Researcher: The target is the sulfurtransferase complex subunit TusB from Idiomarina: MNTLHWVRDNSLSAWLEMHSHLLGQDDAFLVSEQALKTLPDSSPVAQTIYARKSDIESSKATEPSYLVVKSDAEWVELVLSFQQQMTW

The starting antibody Fv, numbered sequentially along each chain, is: VH: QITLKESGPTLVKPTQTLTLTCSFSGFSLDEPLIGVGWIRQPPGKALEWLALIFRNGNGYHTTSLKTRLTISKDTSKNQVVLTMTNMDPVDTATYYCARAVVHSYFLAISFDIWGQGTTVTVSS VL: ELVLTQPPSVSAAPGQKVTISCSGSSSNIGEGYVSWYQQLPGTAPKLLIYDNNKRPSGIPDRFSGSKSGTSATLGITGLQTGDEADYYCGTLDIFQFFWVFGGGTELTVL

Computed backbone of the complex, before any changes:
């Protein structure tokens, strides 16, 4: 089972400290709000980290090279492509 | 004109597997924000969502019935199939299929066009 | 226990206004988008309202929808006897990613 973890209110680092036991090898992250704003320069995980283009533009967040950016339409399809979604 | 029609057995026995087919026209499951869902309604009771599928083929199922439900599609035939195992008399209901539409920017889903439904009785 | 709570029944006279409430939580109505369905006796449900407050083509403007916090409301003005039906709210729970309907409201036009 692959899960998309939509992390919003916590930094990804904080999420990993609290919840890394929930992370499967085929999982991925979608980051917005605080999680997007606090991304480190290098990826803290092996899994893909996604962001929505409109969220990046509205937050004026830095885009690390590992971040995979999706348009609004692509974002909806991304969310629907996972077997399970968890919003944090 | 968009239409959906449910087909399958109207009488099944307890423990049997129910297979229902939704045949539709006027749209395709090749469209990224279009899906098909199944909803049932026991006599005199509320609507209950069962399952949903979009073009990527991933099935979403109501939590309480997740182990009993399978939803699949055949895009070339414009069909979606619902399978429900271990039928029980409490599963007696009218089963609807309906087109699901997702608003591209918000994950706003609605069921905008419904079939007329098929009544399934589960009895020994 | 129902995830979305609606009053079991409401009634009003022809020509009057009625509202039907739908109460949920932050994970469904709060973060999501509400749609409303009309089910006339012996028929399949029909979409009345989507995206909280939008009407599909063919739905008269005497049907309206709104959302505040974790509650949604369907409004019907100029009641007609043909409005006697069951009404359901529905939304996606974005935390657990499942659809849910309310328990339904039976509208009687007296």
């Amino acid at each position: 089972m692959n899960t998309l973890h939509w992390v919003r209110d916590n930094s990804l680092s904080a999420w990993l400290e609290m919840h890394s036991h929930l992370l499967g090898q085929d999982d991925a992250f979608l980051v917005s709000e605080q999680a997007l704003k606090t991304l480190p320069d290098s990826s803290p995980v092996a899994q893909t980290i996604y962001a929505r283009k409109s969220d990046i533009e509205s937050s004026k967040a830095t885009e690390p090279s590992y971040l995979v950016v999706k348009s609004d339409a692509e974002w909806v399809e991304l969310v629907l492509s996972f077997q399970q979604q968890m919003t944090w | 004109q968009i239409t959906l029609k449910e087909s399958g057995p109207t009488l099944v026995k307890p423990t049997q597997t129910l297979t229902l087919t939704c045949s539709f026209s006027g749209f395709s499951l090749d469209e990224p924000l279009i899906g098909v869902g199944w909803i049932r309604q026991p006599p005199g009771k509320a609507l209950e969502w069962l399952a949903l599928i979009f073009r990527n083929g991933n099935g979403y199922h109501t939590t309480s019935l997740k182990t009993r439900l399978t939803i699949s599609k055949d895009t070339s035939k414009n069909q979606v199939v619902l399978t429900m195992t271990n039928m029980d008399p409490v599963d007696t209901a009218t089963y609807y299929c309906a087109r699901a539409v997702v608003h591209s920017y918000f994950l706003a889903i609605s069921f905008d066009i419904w079939g007329q439904g098929t009544t399934v009785t589960v009895s020994s | 226990e129902l995830v979305l709570t609606q009053p079991p029944s409401v009634s009003a006279a022809p020509g009057q206004k009625v509202t039907i409430s739908c109460s949920g939580s932050s994970s469904n109505i709060g973060e999501g988008y509400v749609s409303w369905y009309q089910q006339l006796p012996g028929t399949a449900p029909k979409l009345l309202i989507y995206d909280n407050n939008k009407r599909p083509s063919g739905i008269p403007d005497r049907f309206s929808g709104s959302k505040s916090g974790t509650s949604a409301t369907l409004g019907i003005t100029g009641l007609q006897t043909g409005d006697e039906a069951d009404y359901y709210c529905g939304t996606l729970d974005i935390f657990q990613f499942f659809w849910v309907f309310g328990g339904g409201t039976e509208l009687t036009v007296l």

Modeller: All the structures and binding effects here come from calculation rather than measurement.

Researcher: With H: and L: marking the antibody's heavy and light chains, and target residues left unprefixed, what does H:N56H in CDR-H2 do?

Modeller: It is predicted to be beneficial, and this variant becomes the working design. The asparagine hydrogen-bonds to the backbone of L80. Histidine instead hydrogen-bonds to E77 and rests against E77, L80 and S81. Its ring probably suits this part of the target helix because it offers a polar group and a flat packing surface together.

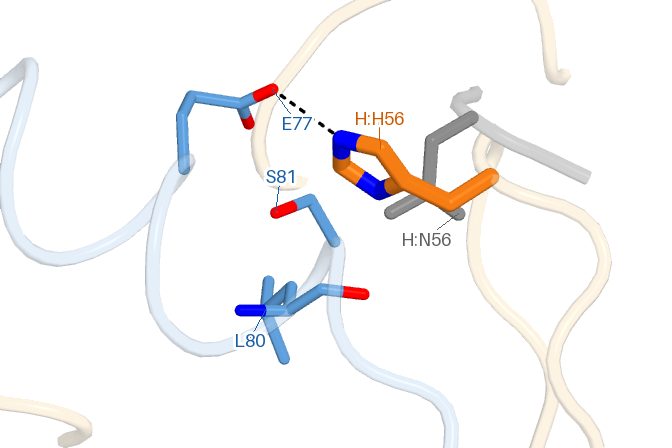
H:N56H beside target E77, L80 and S81, with the old side chain in gray, the new one in orange and target residues in blue. Only one of the repeated predictions is pictured each time, with dashes for its possible hydrogen bonds; the text follows the consensus of the predictions, so the two can differ.

Researcher: What about reversing a charge in CDR-L1 with L:E31R?

Modeller: Predicted affinity falls, so the glutamate stays. It forms a salt bridge with R8. Arginine finds a different partner in D9, but puts its positive charge near R8, and L:F97 loses its contact with L80. The new ion pair apparently cannot make up for those costs.

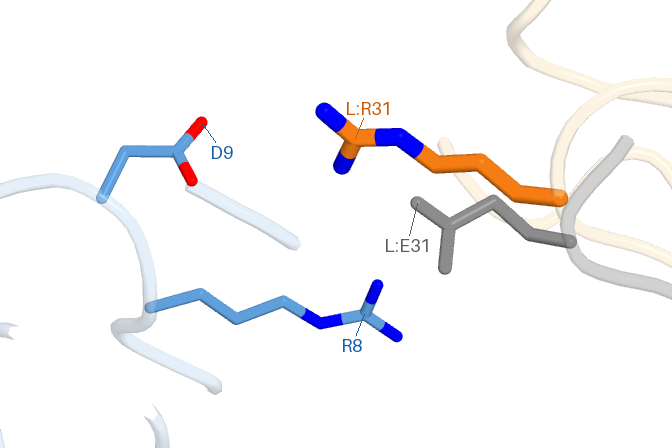
The L:E31R swap with target R8 and D9.

Researcher: How does H:L107Y in CDR-H3 fare?

Modeller: The calculation strongly disfavors it. Leucine lies against W75 and V79, a hydrophobic patch on the helix. The tyrosine variant cannot be placed reliably on the target, so its contacts are unknown. A larger ring with a polar tip may simply fit this patch poorly.

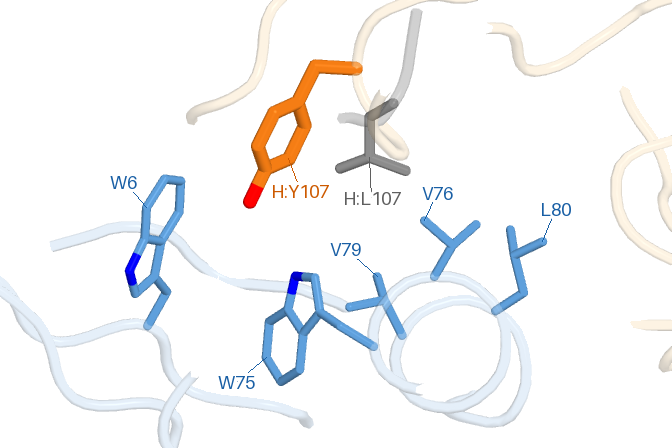
H:L107Y among target W6, W75, V76, V79 and L80.

Researcher: And H:L33R, in CDR-H1?

Modeller: That swap is computed to be unfavorable. Leucine touches V76 while its backbone hydrogen-bonds to E77. Arginine still reaches V76, and H:V102 gains contact there too, but the backbone bond disappears and H:H56 comes away from L80. Although E77 is nearby, no salt bridge forms, so the added charge seems to bring nothing in return.

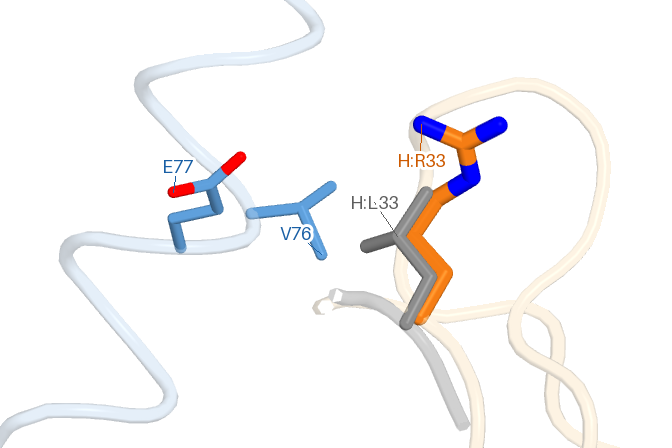
H:L33R next to target V76 and E77.

Researcher: What happens with H:Y105H in CDR-H3?

Modeller: It is predicted to be deleterious. Tyrosine covers D72 and A73, whereas histidine sits against W75. The loop's other contacts shift too: H:V102 meets V76 and H:F106 meets W6 and W75, while H:L107 loses W75. The original arrangement appears to be worth more than these additions, though the contacts alone do not show why.

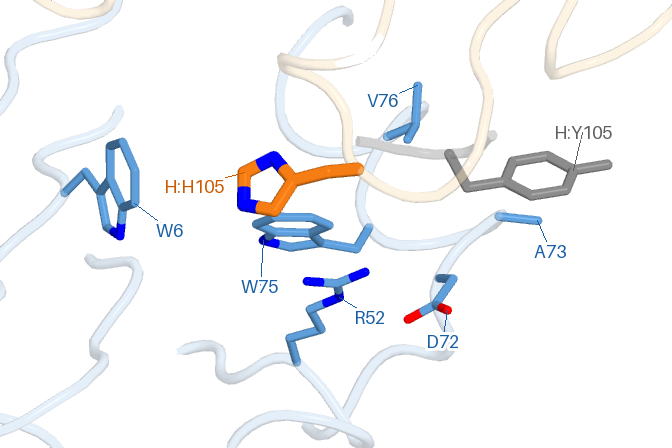
H:Y105H with target W6, R52, D72, A73, W75 and V76.

Researcher: L:F97Y adds a hydroxyl in CDR-L3. What is the effect?

Modeller: Predicted affinity falls sharply. Phenylalanine nestles against V79, L80 and Q85, and with tyrosine there is no trustworthy model of the complex. One plausible reading is that the hydroxyl would have to shed water in a largely nonpolar site without finding a partner.

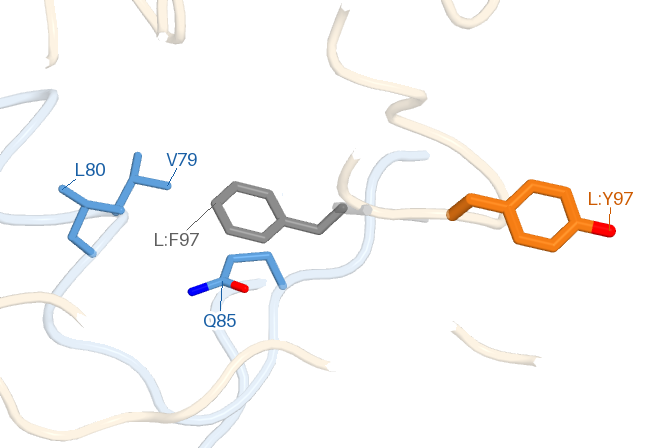
The L:F97Y variant laid onto the working design's pose, with target V79, L80 and Q85.

Researcher: Back in CDR-H3, what does H:F106E give?

Modeller: A large rise in predicted affinity, and the swap joins H:N56H in the working design. Phenylalanine merely leans on R52, while glutamate forms a salt bridge with it. Elsewhere, H:L33 gains packing against E77. Facing a positively charged side chain, this position seems better served by a complementary charge than by an aromatic ring.

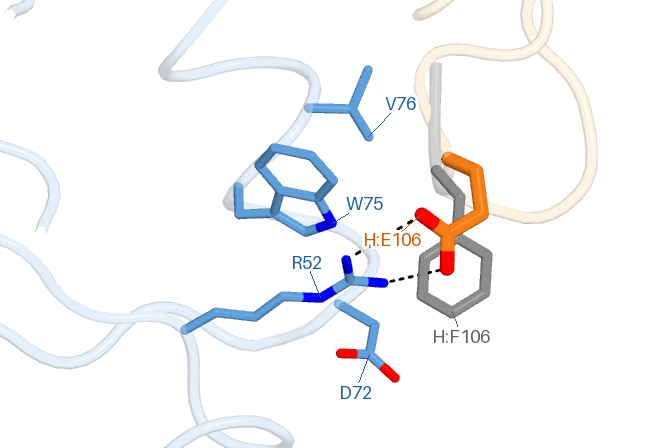
H:F106E alongside target R52, D72, W75 and V76.

Researcher: How about H:V102Y in the same loop?

Modeller: It is computed to be highly unfavorable. Valine only grazes V76 and L80. Tyrosine presses against both, and H:L107 also reaches V76, but hydrogen bonds vanish across the interface: H:Y60 to the L80 backbone, the H:Y105 backbone to R52, and the L:F95 backbone to that of T87. The extra bulk probably nudges the antibody out of position, gaining local packing at the expense of bonds in both chains.

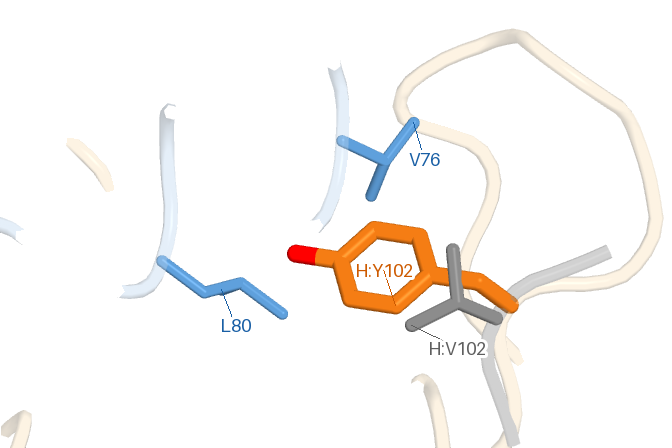
H:V102Y facing target V76 and L80.

Researcher: What does the calculation make of L:F97L in CDR-L3?

Modeller: It strongly disfavors the swap. Leucine keeps V79 and Q85 but misses L80. H:L107 gains V76 and the L:F95 backbone gains a hydrogen bond to T87, yet H:P32 and H:L33 lose their packing on the helix, and H:E106 ends up near the like charge of D72. Taken with the tyrosine variant, this suggests that the site needs both the reach of a phenyl ring and its nonpolar edge.

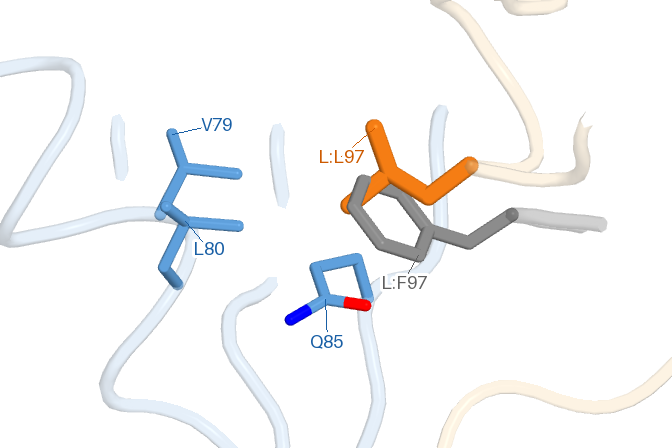
L:F97L beside target V79, L80 and Q85.

Researcher: And H:N58D in CDR-H2?

Modeller: That is predicted to be strongly deleterious. Asparagine hydrogen-bonds to the backbone of S81 and F82 and touches Q83, while aspartate has only a hydrogen bond to Q83. H:H56 also loses its bond to E77 and its contact with L80, and H:P32 leaves E77. The likely cause is that an amide can donate hydrogen bonds to backbone carbonyls, which a carboxylate of nearly the same shape cannot.

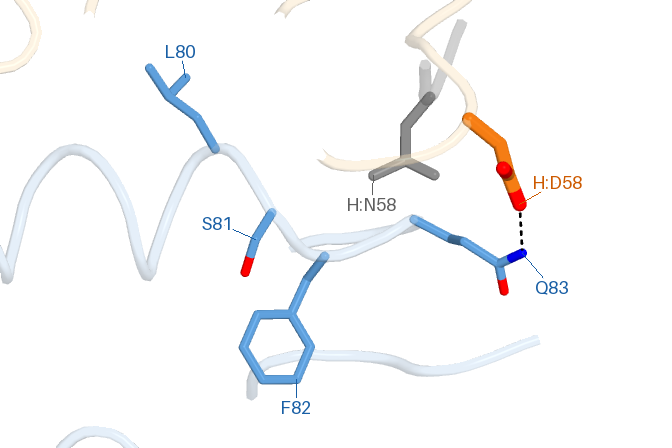
H:N58D with target L80, S81, F82 and Q83.

Researcher: Staying in CDR-H2, how does H:H56I compare with the working design?

Modeller: Predicted affinity drops steeply. Isoleucine still touches E77 and S81, but its side chain cannot hydrogen-bond to E77, and it loses L80. Although H:Y60 picks up packing on L80, both H:P32 and H:L33 lose their hold on E77. Hydrophobic bulk alone appears to be a poor substitute for the polar ring.

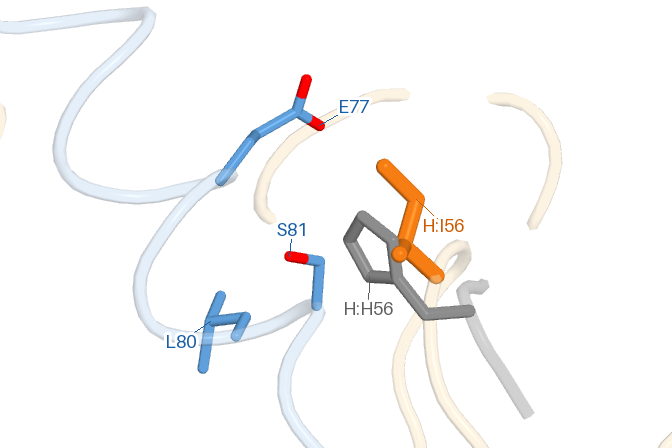
H:H56I near target E77, L80 and S81.

Researcher: What about H:H56K at that position?

Modeller: It is disfavored by the calculation, so histidine stays. Lysine could in principle pair with E77, but in the model it touches only S81, and H:L33 loses its backbone bond and packing with E77. Of asparagine, isoleucine, lysine and histidine, only histidine both bonds to E77 and lies against L80, which may explain the preference.

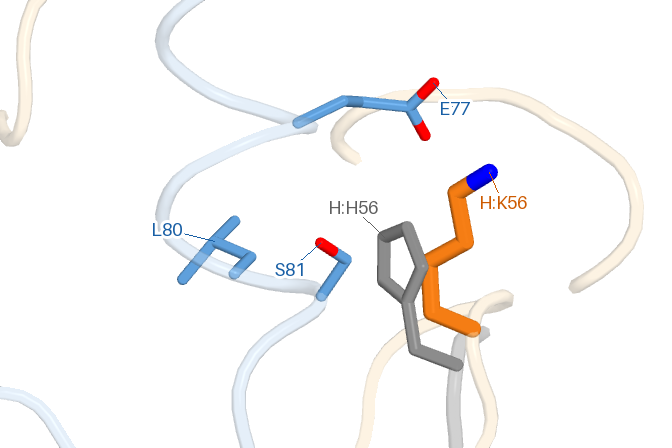
H:H56K shown with target E77, L80 and S81.

Researcher: How does H:F54Y, also in CDR-H2, turn out?

Modeller: The swap is computed to be unfavorable. Both rings sit against L80, so the contacts do not explain the difference. Partly burying the hydroxyl could carry a cost, but that is conjecture.

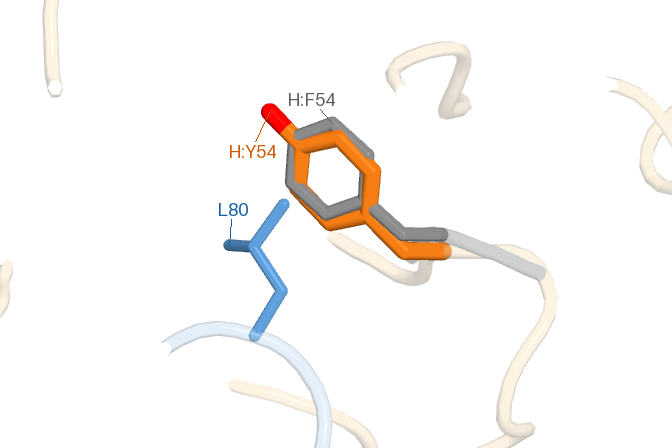
H:F54Y next to target L80.

Researcher: L:F95G removes a side chain from CDR-L3. What follows?

Modeller: It is predicted to be roughly neutral, and the working design keeps phenylalanine. Glycine gives up the ring's contact with T87 but preserves the hydrogen bond between the two backbones. That main-chain pairing seems to be what matters at this position.

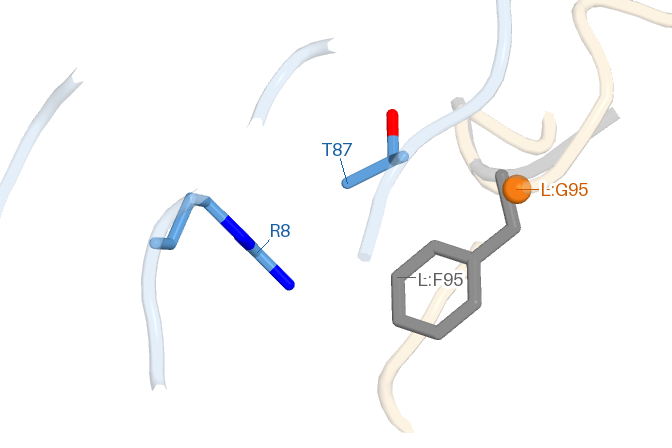
L:F95G with target R8 and T87.

Researcher: And at the neighbouring position, L:Q96R?

Modeller: Predicted affinity rises, and the swap enters the working design. Glutamine hardly reaches Q85, whereas arginine lies along M86 and hydrogen-bonds to the backbone of T87, although L:F97 gives up V79. No salt bridge appears, so the benefit probably comes from arginine's length and its ability to donate hydrogen bonds.

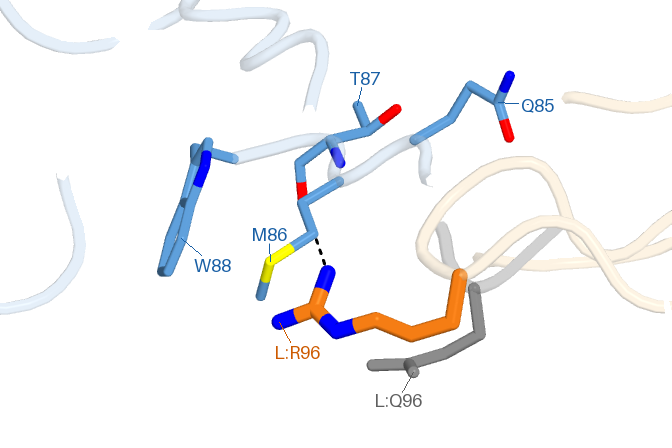
L:Q96R alongside target Q85, M86, T87 and W88.

Researcher: What does H:L33K do in CDR-H1?

Modeller: It is predicted to be highly deleterious, and leucine is retained. Leucine fits against V76 and E77, with its backbone bonded to E77, while lysine makes no lasting contact with the target. As with arginine here, a long charged side chain seems unable to hold the local geometry that the branched hydrophobic one supports.

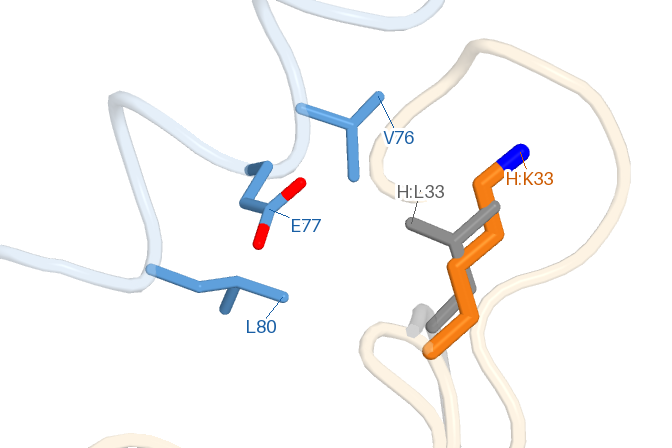
H:L33K near target V76, E77 and L80.

Researcher: Which variant ranks highest overall?

Modeller: The one combining H:N56H, H:F106E and L:Q96R. The calculation favors it over the start by a wide margin, and its interface is modelled with confidence. Its sequence is: VH: QITLKESGPTLVKPTQTLTLTCSFSGFSLDEPLIGVGWIRQPPGKALEWLALIFRHGNGYHTTSLKTRLTISKDTSKNQVVLTMTNMDPVDTATYYCARAVVHSYELAISFDIWGQGTTVTVSS VL: ELVLTQPPSVSAAPGQKVTISCSGSSSNIGEGYVSWYQQLPGTAPKLLIYDNNKRPSGIPDRFSGSKSGTSATLGITGLQTGDEADYYCGTLDIFRFFWVFGGGTELTVL

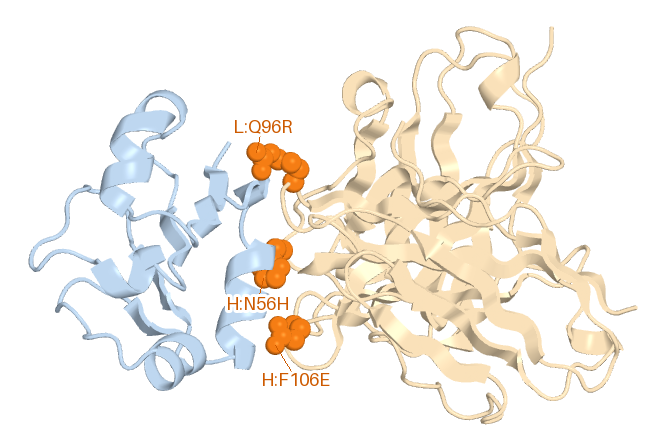
The whole final complex, with the target in pale blue, the antibody in pale orange and the side chains from H:N56H, H:F106E and L:Q96R as orange spheres.

Researcher: So what does this target want from a binder?

Modeller: The predictions favor nonpolar side chains of well-matched size against the helix face formed by W75, V76, V79 and L80: leucine at H:33 and H:107, phenylalanine at H:54 and L:97, and a small valine at H:102. Nearby, tyrosine at H:105 is preferred over histidine for covering D72 and A73.

Around that patch they favor complementary charges, with H:E106 facing R52 and L:E31 facing R8. H:R55 also pairs with E77, though no variant tests it. Hydrogen bonds complete the modelled interface: H:H56 engages E77, while H:N58, H:Y60 and L:R96 reach the target's backbone. At L:95, the main chain appears to matter more than the side chain.

The predictions argue against adding hydroxyls to H:F54 or L:F97, shrinking L:F97 to leucine, or putting tyrosine at H:102 or H:107. They also disfavor isoleucine or lysine at H:56, an acid at H:58, and positive charge at H:33 or L:31. An opposite charge close by on the target is not enough to justify a swap, because the new side chain also has to leave the important neighbouring contacts intact.